Researcher: The target is a bacterial YozE SAM-like domain-containing protein: MTFYNFIMGFQNDNTPFGILAEHVSEDKAFPRLEERHQVIRAYVMSNYTDHQLIETTNRAISLYMAN

The starting design is a 94-residue minibinder: MKIKDLKIKGIFLTFELVDGKLKKTLNLFVPLPKEKYKDKSDEEIIKEVLKEIKDIIELAKKLGLDKPKEIFVARNKEGSIIVNFYFSNEEENQ

The predicted pose of the binder on its target:
């Protein structure tokens, strides 16, 4: 499962994961086919500036890796 | 509900040196059976899970993470329910 498809499972949820999902859905450059958590982390660290979104991404990656 | 009946996905403890300061985080995910919890409020779910993870809360306190920075109940499109407990000693900045 790609990280994009994983996080889109929380779209419309009123939580930090839902907020991340919505932001990611609006990001046309997001690596939507990527399954490697290291690439997702590097992308977000390089392209996002909102500290809460970056923090939420790291929390979501932890859950994604546990699958 | 007992801890052994919780299928905790993981406890992620990290230590990072950022600008000479030690950043500590503890990130806990507790998945719940959806049929039992689908009709419960977030507050009821959190209260029940807190009773079962007291040992982990005490461990966090011993690491200098006195209280969760954030707790939420996430629900995905498939109806899965996951409680996230997030501890960090990092102060929020803009």
């Amino acid at each position: 499962m790609t990280f994009y498809n994983f996080i889109m499972g929380f779209q419309n949820d009123n939580t930090p994961f839902g907020i991340l999902a919505e932001h990611v859905s609006e990001d046309k450059a997001f690596p939507r086919l990527e399954e490697r958590h290291q690439v997702i982390r590097a992308y977000v660290m390089s392209n996002y500036t909102d500290h809460q979104l970056i923090e939420t991404t790291n929390r979501a990656i932890s859950l994604y890796m546990a699958n | 509900m007992k801890i052994k009946d919780l299928k905790i996905k993981g406890i992620f403890l990290t230590f990072e040196l950022v600008d000479g300061k030690l950043k500590k985080t503890l990130n806990l995910f507790v998945p719940l059976p959806k049929e039992k919890y689908k009709d419960k409020s977030d507050e009821e779910i959190i209260k029940e899970v807190l009773k079962e993870i007291k040992d982990i809360i005490e461990l966090a306190k011993k690491l200098g993470l006195d209280k969760p920075k954030e707790i939420f109940v996430a629900r995905n499109k498939e109806g899965s329910i996951i409680v996230n407990f997030y501890f960090s000693n990092e102060e929020e900045n803009q």

Where do they meet?

Modeller: The binder lays its strands and a loop against two target regions. One runs from M8 to F17 and includes the aromatic F10 and F17. The other is a helical face bearing charged E55 and R59, then S62, L63 and A66. All structures and effects on binding here are computed, not measured, and may be mistaken.

Researcher: Each round mutates the binder's template, meaning the best design so far, and is compared with it. What does N84Q do?

Modeller: N84, on strand 4, hydrogen-bonds to target R59. The variant ranks worse, and the model cannot place it reliably. Glutamine keeps the amide but reaches farther, which may spoil the bond's geometry.

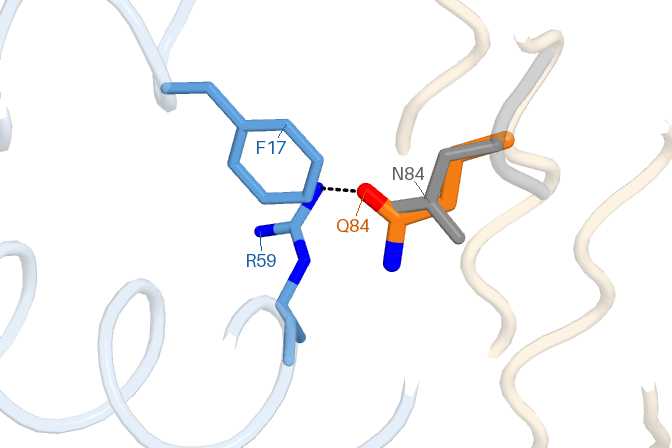
N84Q near target F17 and R59, with the old side chain gray, the new one orange and target residues blue. Each close-up shows one of several predicted models, with close polar atoms joined by dashes; the description keeps to bonds found in a majority of the models.

Researcher: What about K9D with F12L?

Modeller: Both are on strand 1. K9 lies against target L63 and A66 and hydrogen-bonds to N67, while F12 rests on target S62. The pair is less likely to bind, by the model, and its placement is uncertain. Both side chains shrink, so either could leave the helix less covered.

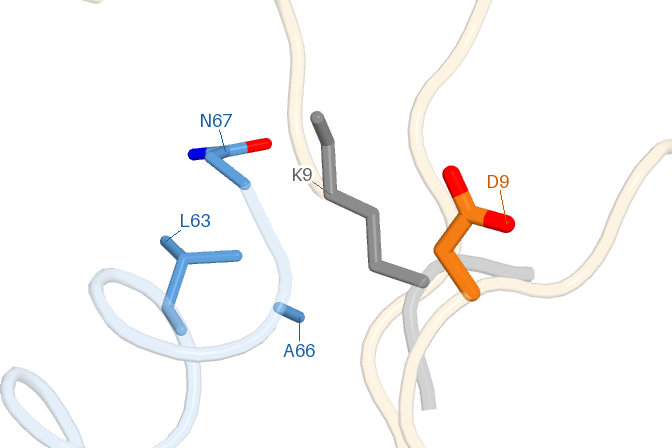
K9D beside target L63, A66 and N67.

Researcher: And A74E?

Modeller: A74, on strand 3, sits against target F10. This ranks far worse, with no dependable complex. Glutamate probably forces bulk and charge into a snug, nonpolar spot.

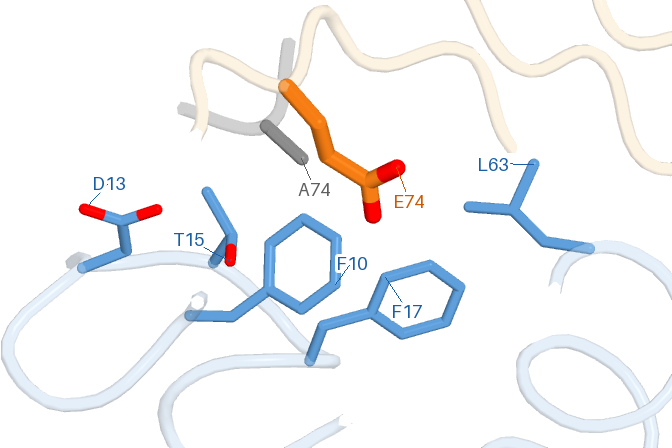
A74E with target F10, D13, T15, F17 and L63.

Researcher: How do F29Y, F72L and N84Q fare together?

Modeller: F29, on strand 2, touches target F17, S62 and L63. F72, on strand 3, covers target T15, P16, F17 and R59, and N84 bonds to that arginine. By the model, binding becomes far less likely, and no clear pose emerges. N84Q already hurts alone, and altering both rings around target F17 may add to the damage.

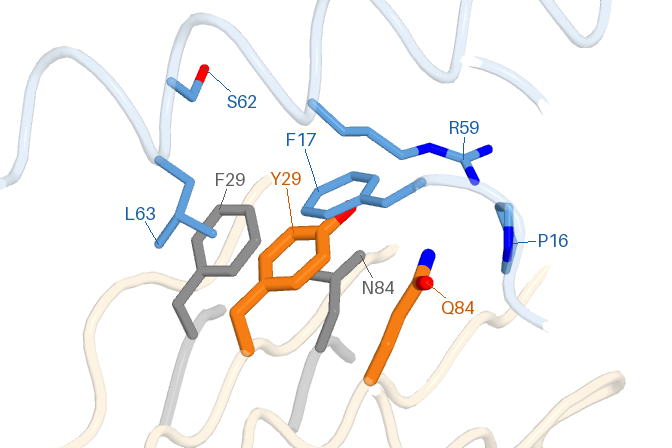
F29Y and N84Q among target P16, F17, R59, S62 and L63.

Researcher: Next, K9L and E70D?

Modeller: K9 contacts target L63, A66 and N67. E70, on strand 3, forms a salt bridge with target R59 but also lies near the like-charged E55. The pair ranks better and becomes the template. L9 touches target A66, giving up the hydrogen bond. D70 keeps the salt bridge, packs against R59 and is no longer close to target E55. Less repulsion or a more nonpolar contact could explain the gain.

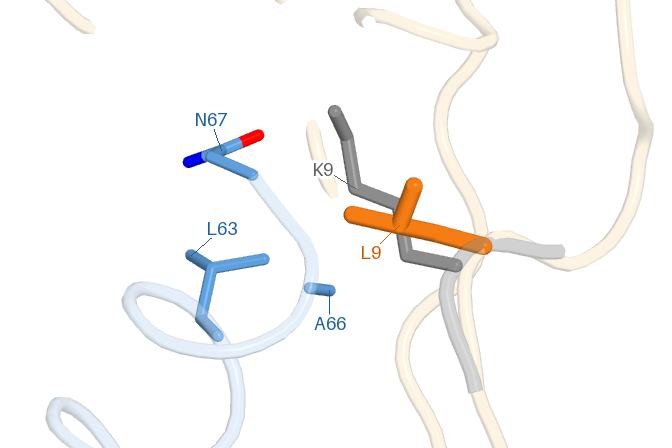
K9L beside target L63, A66 and N67.

Researcher: What happens with F12Y and N84Y?

Modeller: F12 leans on target S62, and N84 bonds to target R59. The result ranks far worse, without a trustworthy pose. Tyrosine may be too long at 84, though the added hydroxyl at 12 could also be responsible.

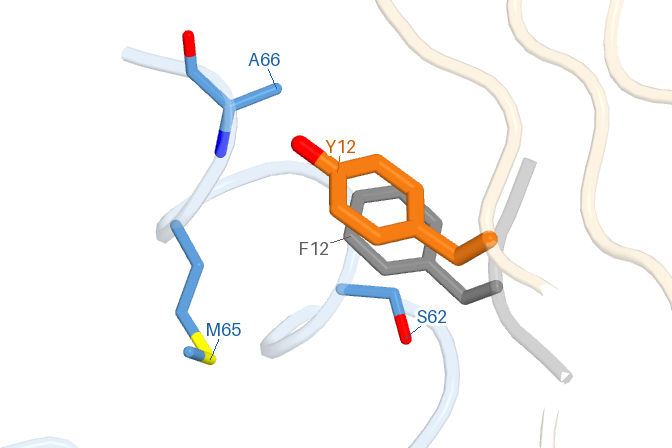
F12Y near target S62, M65 and A66.

Researcher: And N76P?

Modeller: N76, in a loop, touches target G9 and F10. The mutant is more likely to bind, by the model, and is carried forward. P76 touches only F10. Proline's compact ring suits an aromatic neighbour, and its restricted backbone may hold the loop in a useful shape.

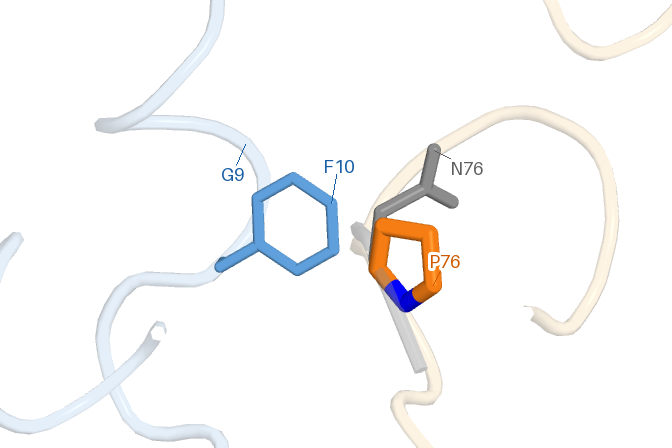
N76P beside target G9 and F10.

Researcher: How about N27H with P76L?

Modeller: N27, on strand 2, lies against target R59, and P76 against target F10. Together they rank far worse, and the binder finds no settled position. Histidine might crowd the arginine, or leucine might loosen the loop.

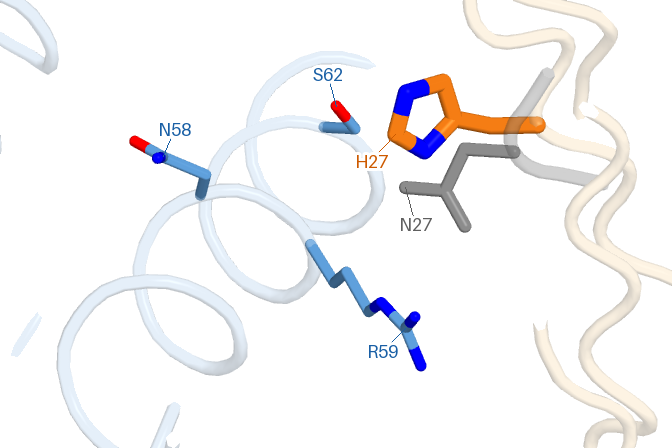
N27H near target N58, R59 and S62.

Researcher: What does N27K do alone?

Modeller: It replaces that same neighbour of target R59. The model finds binding far less likely and offers no reliable pose. A long, positive side chain beside arginine plausibly brings both crowding and repulsion.

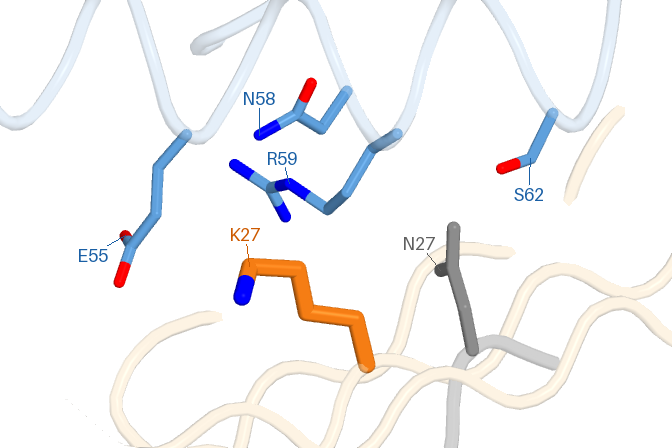
N27K with target E55, N58, R59 and S62.

Researcher: Now L22E, R75N and Y86F?

Modeller: L22, on strand 2, has no lasting target contact. Loop residue R75 hydrogen-bonds through its backbone to target D13. Y86, on strand 4, rests on target E55 and R59. The trio ranks far worse, with its pose unresolved. Y86F removes a hydroxyl that bonded to target E55 in the starting design, but the other mutations could disturb the fold or loop.

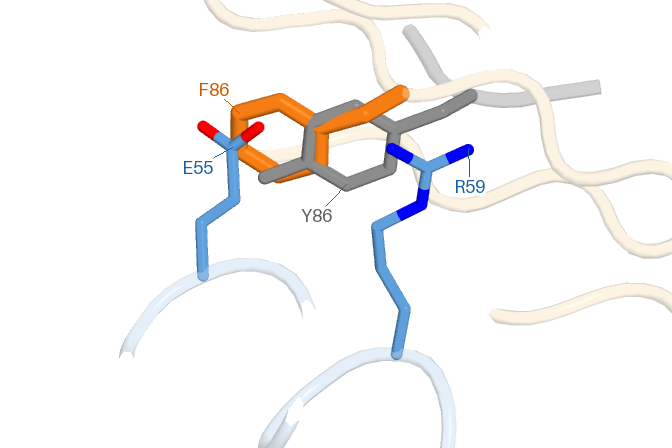
Y86F by target E55 and R59, with the variant overlaid on the earlier design's pose.

Researcher: What about D66P?

Modeller: The binder's D66 is in a loop, without steady contact to the target. The ranking is essentially unchanged, so the template stays. P66 also stays clear, and although binder F12 now reaches target A66, that brings no evident benefit.

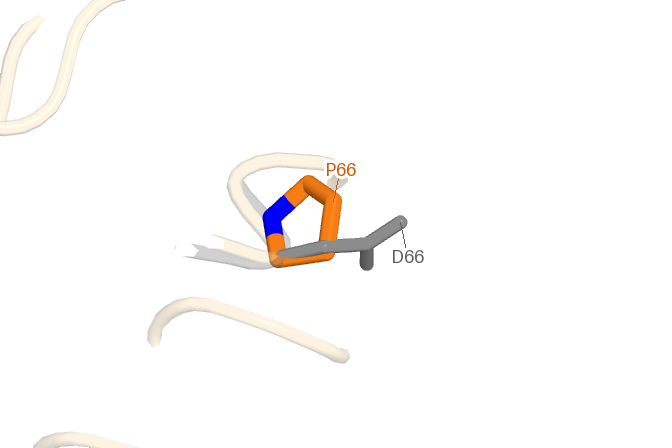
D66P, with no target residue near enough to draw.

Researcher: And I3E with P76M?

Modeller: I3 is a loop residue with no regular target contact, while P76 touches target F10. This variant is far less likely to bind, by the model. M76 still touches F10, and E3 makes no steady contact. Binder F12 gains target A66, while binder E90 comes near the like-charged target E55. That repulsion, a looser loop or a fold disturbed by E3 might each contribute.

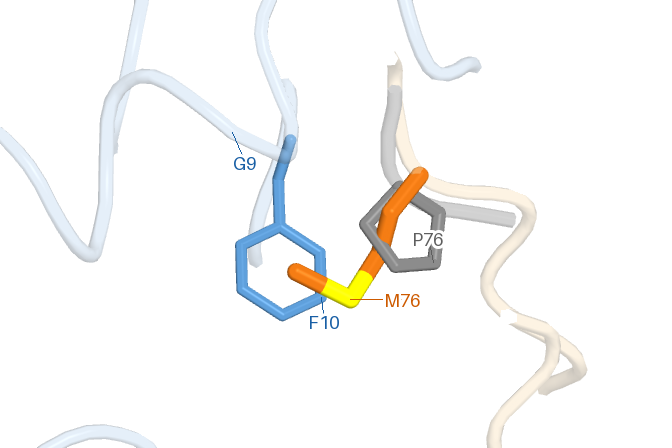
P76M beside target G9 and F10.

Researcher: How do F72E, P76Y and Y86S do?

Modeller: F72 spans target T15 to F17 and R59, P76 meets target F10, and Y86 lies on target E55 and R59. They rank far worse, leaving no credible pose. Losing two aromatic rings and the proline probably strips away packing and loop rigidity together.

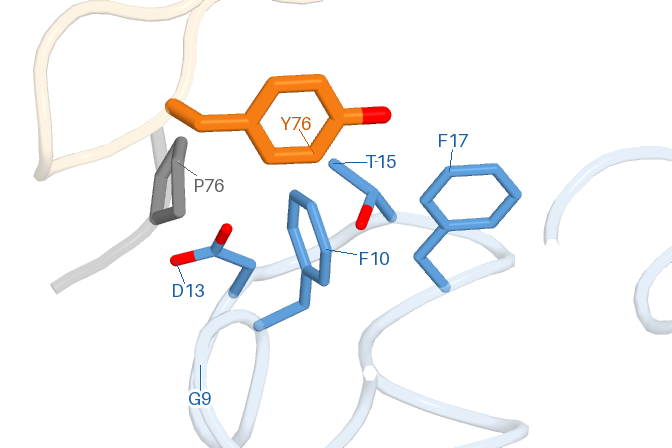
P76Y with target G9, F10, D13, T15 and F17.

Researcher: What comes of P31E and E78N?

Modeller: Neither P31, on strand 2, nor E78, in a loop, touches the target consistently. The design ranks better, and both mutations join the template. The new residues make no steady contact either, so the interface doesn't explain the gain.

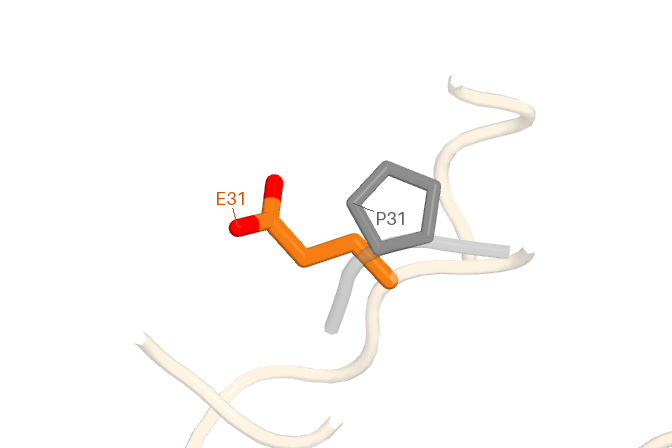
P31E, with no target residue within drawing range.

Researcher: Then F29E with K77G?

Modeller: F29 sits on target F17, S62 and L63. Loop residue K77 makes a backbone-to-backbone hydrogen bond with target G9. Binding is far less likely, by the model, and the placement is doubtful. Glutamate would put charge on a largely greasy patch, and glycine may make the loop too flexible.

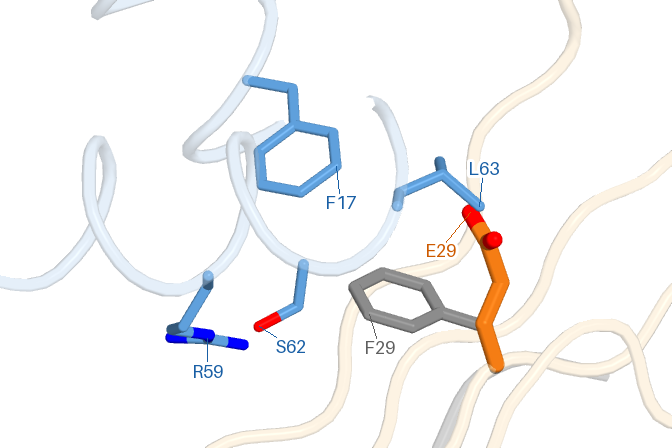
F29E by target F17, R59, S62 and L63, with the variant superimposed on the earlier design's pose.

Researcher: What about L9I, F29W and K77I?

Modeller: In this template L9 touches target L63, F29 covers target F17, S62 and L63, and K77 bonds to target G9. The combination ranks far worse. I9 only grazes target L63 and A66. W29 keeps F17 and L63 and hydrogen-bonds to S62, and I77 retains the backbone bond. With so much preserved, the cause is unclear, though tryptophan's bulk or the branched isoleucines may fit poorly.

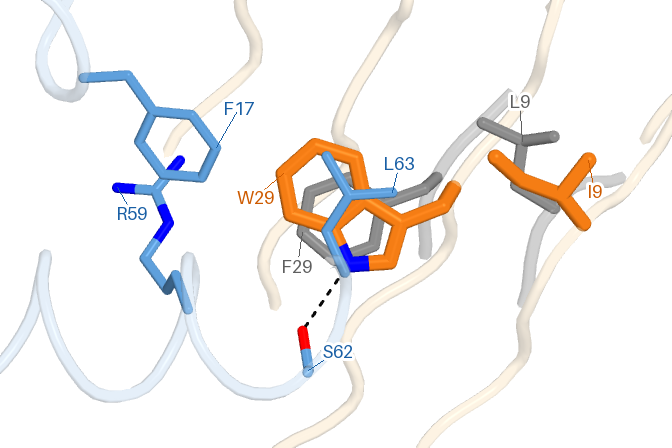
F29W and L9I with target F17, R59, S62 and L63.

Researcher: And D55E, N78D and N84H?

Modeller: The binder's D55, in helix 1, and N78, in a loop, lack steady target contacts. N84 bonds to target R59. By the model this design is more likely to bind, and it becomes the template. H84 keeps the bond, while the other two still make no steady contact. Binder N27 gains target S62, and binder F72 loses target R59. Histidine may present its bonding atom better than glutamine or tyrosine, but its share of the gain isn't isolated.

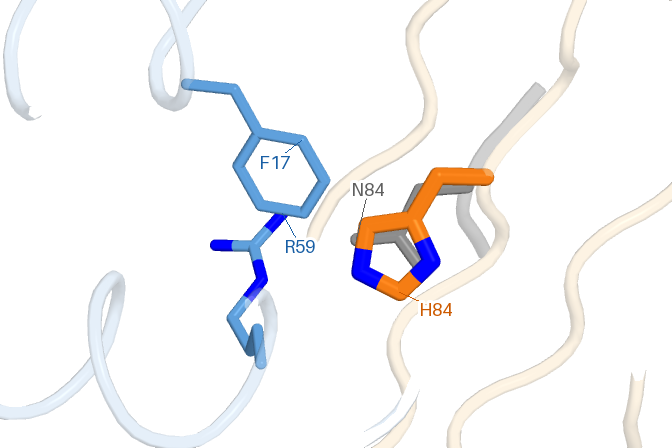
N84H near target F17 and R59.

Researcher: How about K69I, A74Q and K77S?

Modeller: K69, on strand 3, forms a salt bridge with target E55, and A74 meets target F10. K77 here hydrogen-bonds to the backbone of target M8 and G9 and lies against G9 and Q11. The variant ranks far worse and cannot be placed with confidence. Glutamine may crowd position 74, as glutamate seems to, while both lysines' side-chain contacts are at risk.

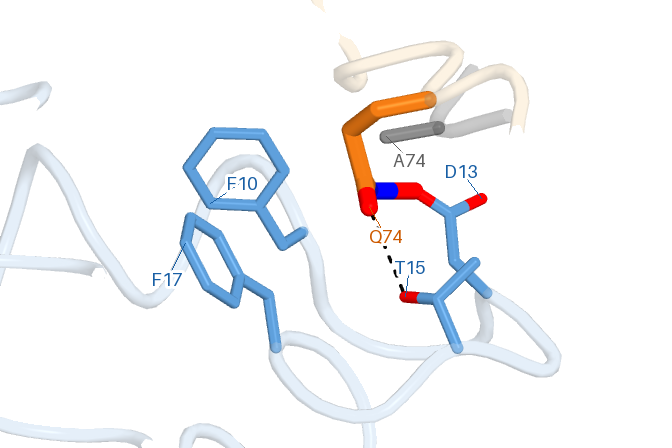
A74Q with target F10, D13, T15 and F17.

Researcher: And P76M with Y86A?

Modeller: P76 rests on target F10, and Y86 on target E55 and R59. The model makes this pair far less likely to bind, with no firm pose. Alanine cannot cover what tyrosine does, and methionine gives up proline's rigidity, so either may matter.

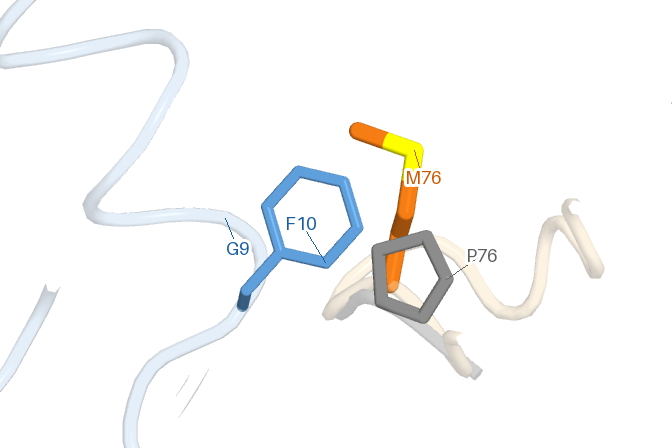
P76M next to target G9 and F10.

Researcher: Which design is best overall, and what does this target want?

Modeller: The best carries K9L, P31E, D55E, E70D, N76P, E78D and N84H. It ranks far better than the start, with a confidently predicted interface: MKIKDLKILGIFLTFELVDGKLKKTLNLFVELPKEKYKDKSDEEIIKEVLKEIKEIIELAKKLGLDKPKDIFVARPKDGSIIVHFYFSNEEENQ

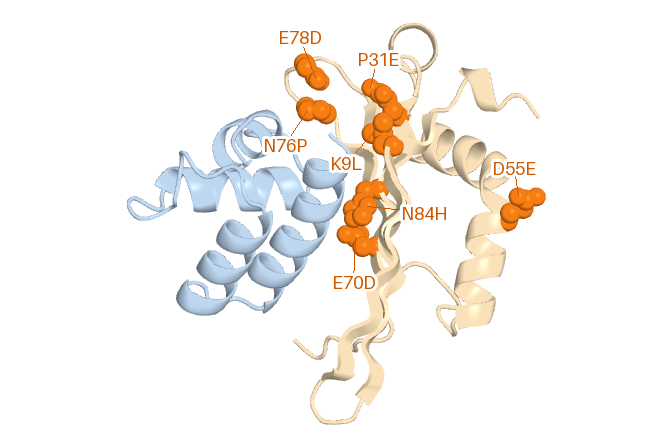
The final complex, with the target pale blue, the binder pale orange and side chains that differ from the start as orange spheres.

Modeller: The predictions favor phenylalanines at binder positions 29 and 72 around target F17, with F12 on target S62 and A66. Against target F10 they favor a small alanine at 74 and proline at 76, the one gain traced to a single mutation. Nearby, binder R75 and K77 tie the loop to target D13, M8 and G9 with hydrogen bonds.

Around target R59, the preferred binder residues are a short acid at 70, a hydrogen-bonding histidine or asparagine at 84, neutral asparagine at 27 and tyrosine at 86, with K69 pairing with target E55. Many of these preferences rest on combined mutations and are tentative. The clearest things to avoid, by the model, are glutamate at 74, lysine at 27 and glutamine at 84, and every variant that replaces F29, F72, P76, K77 or Y86 ranks far worse.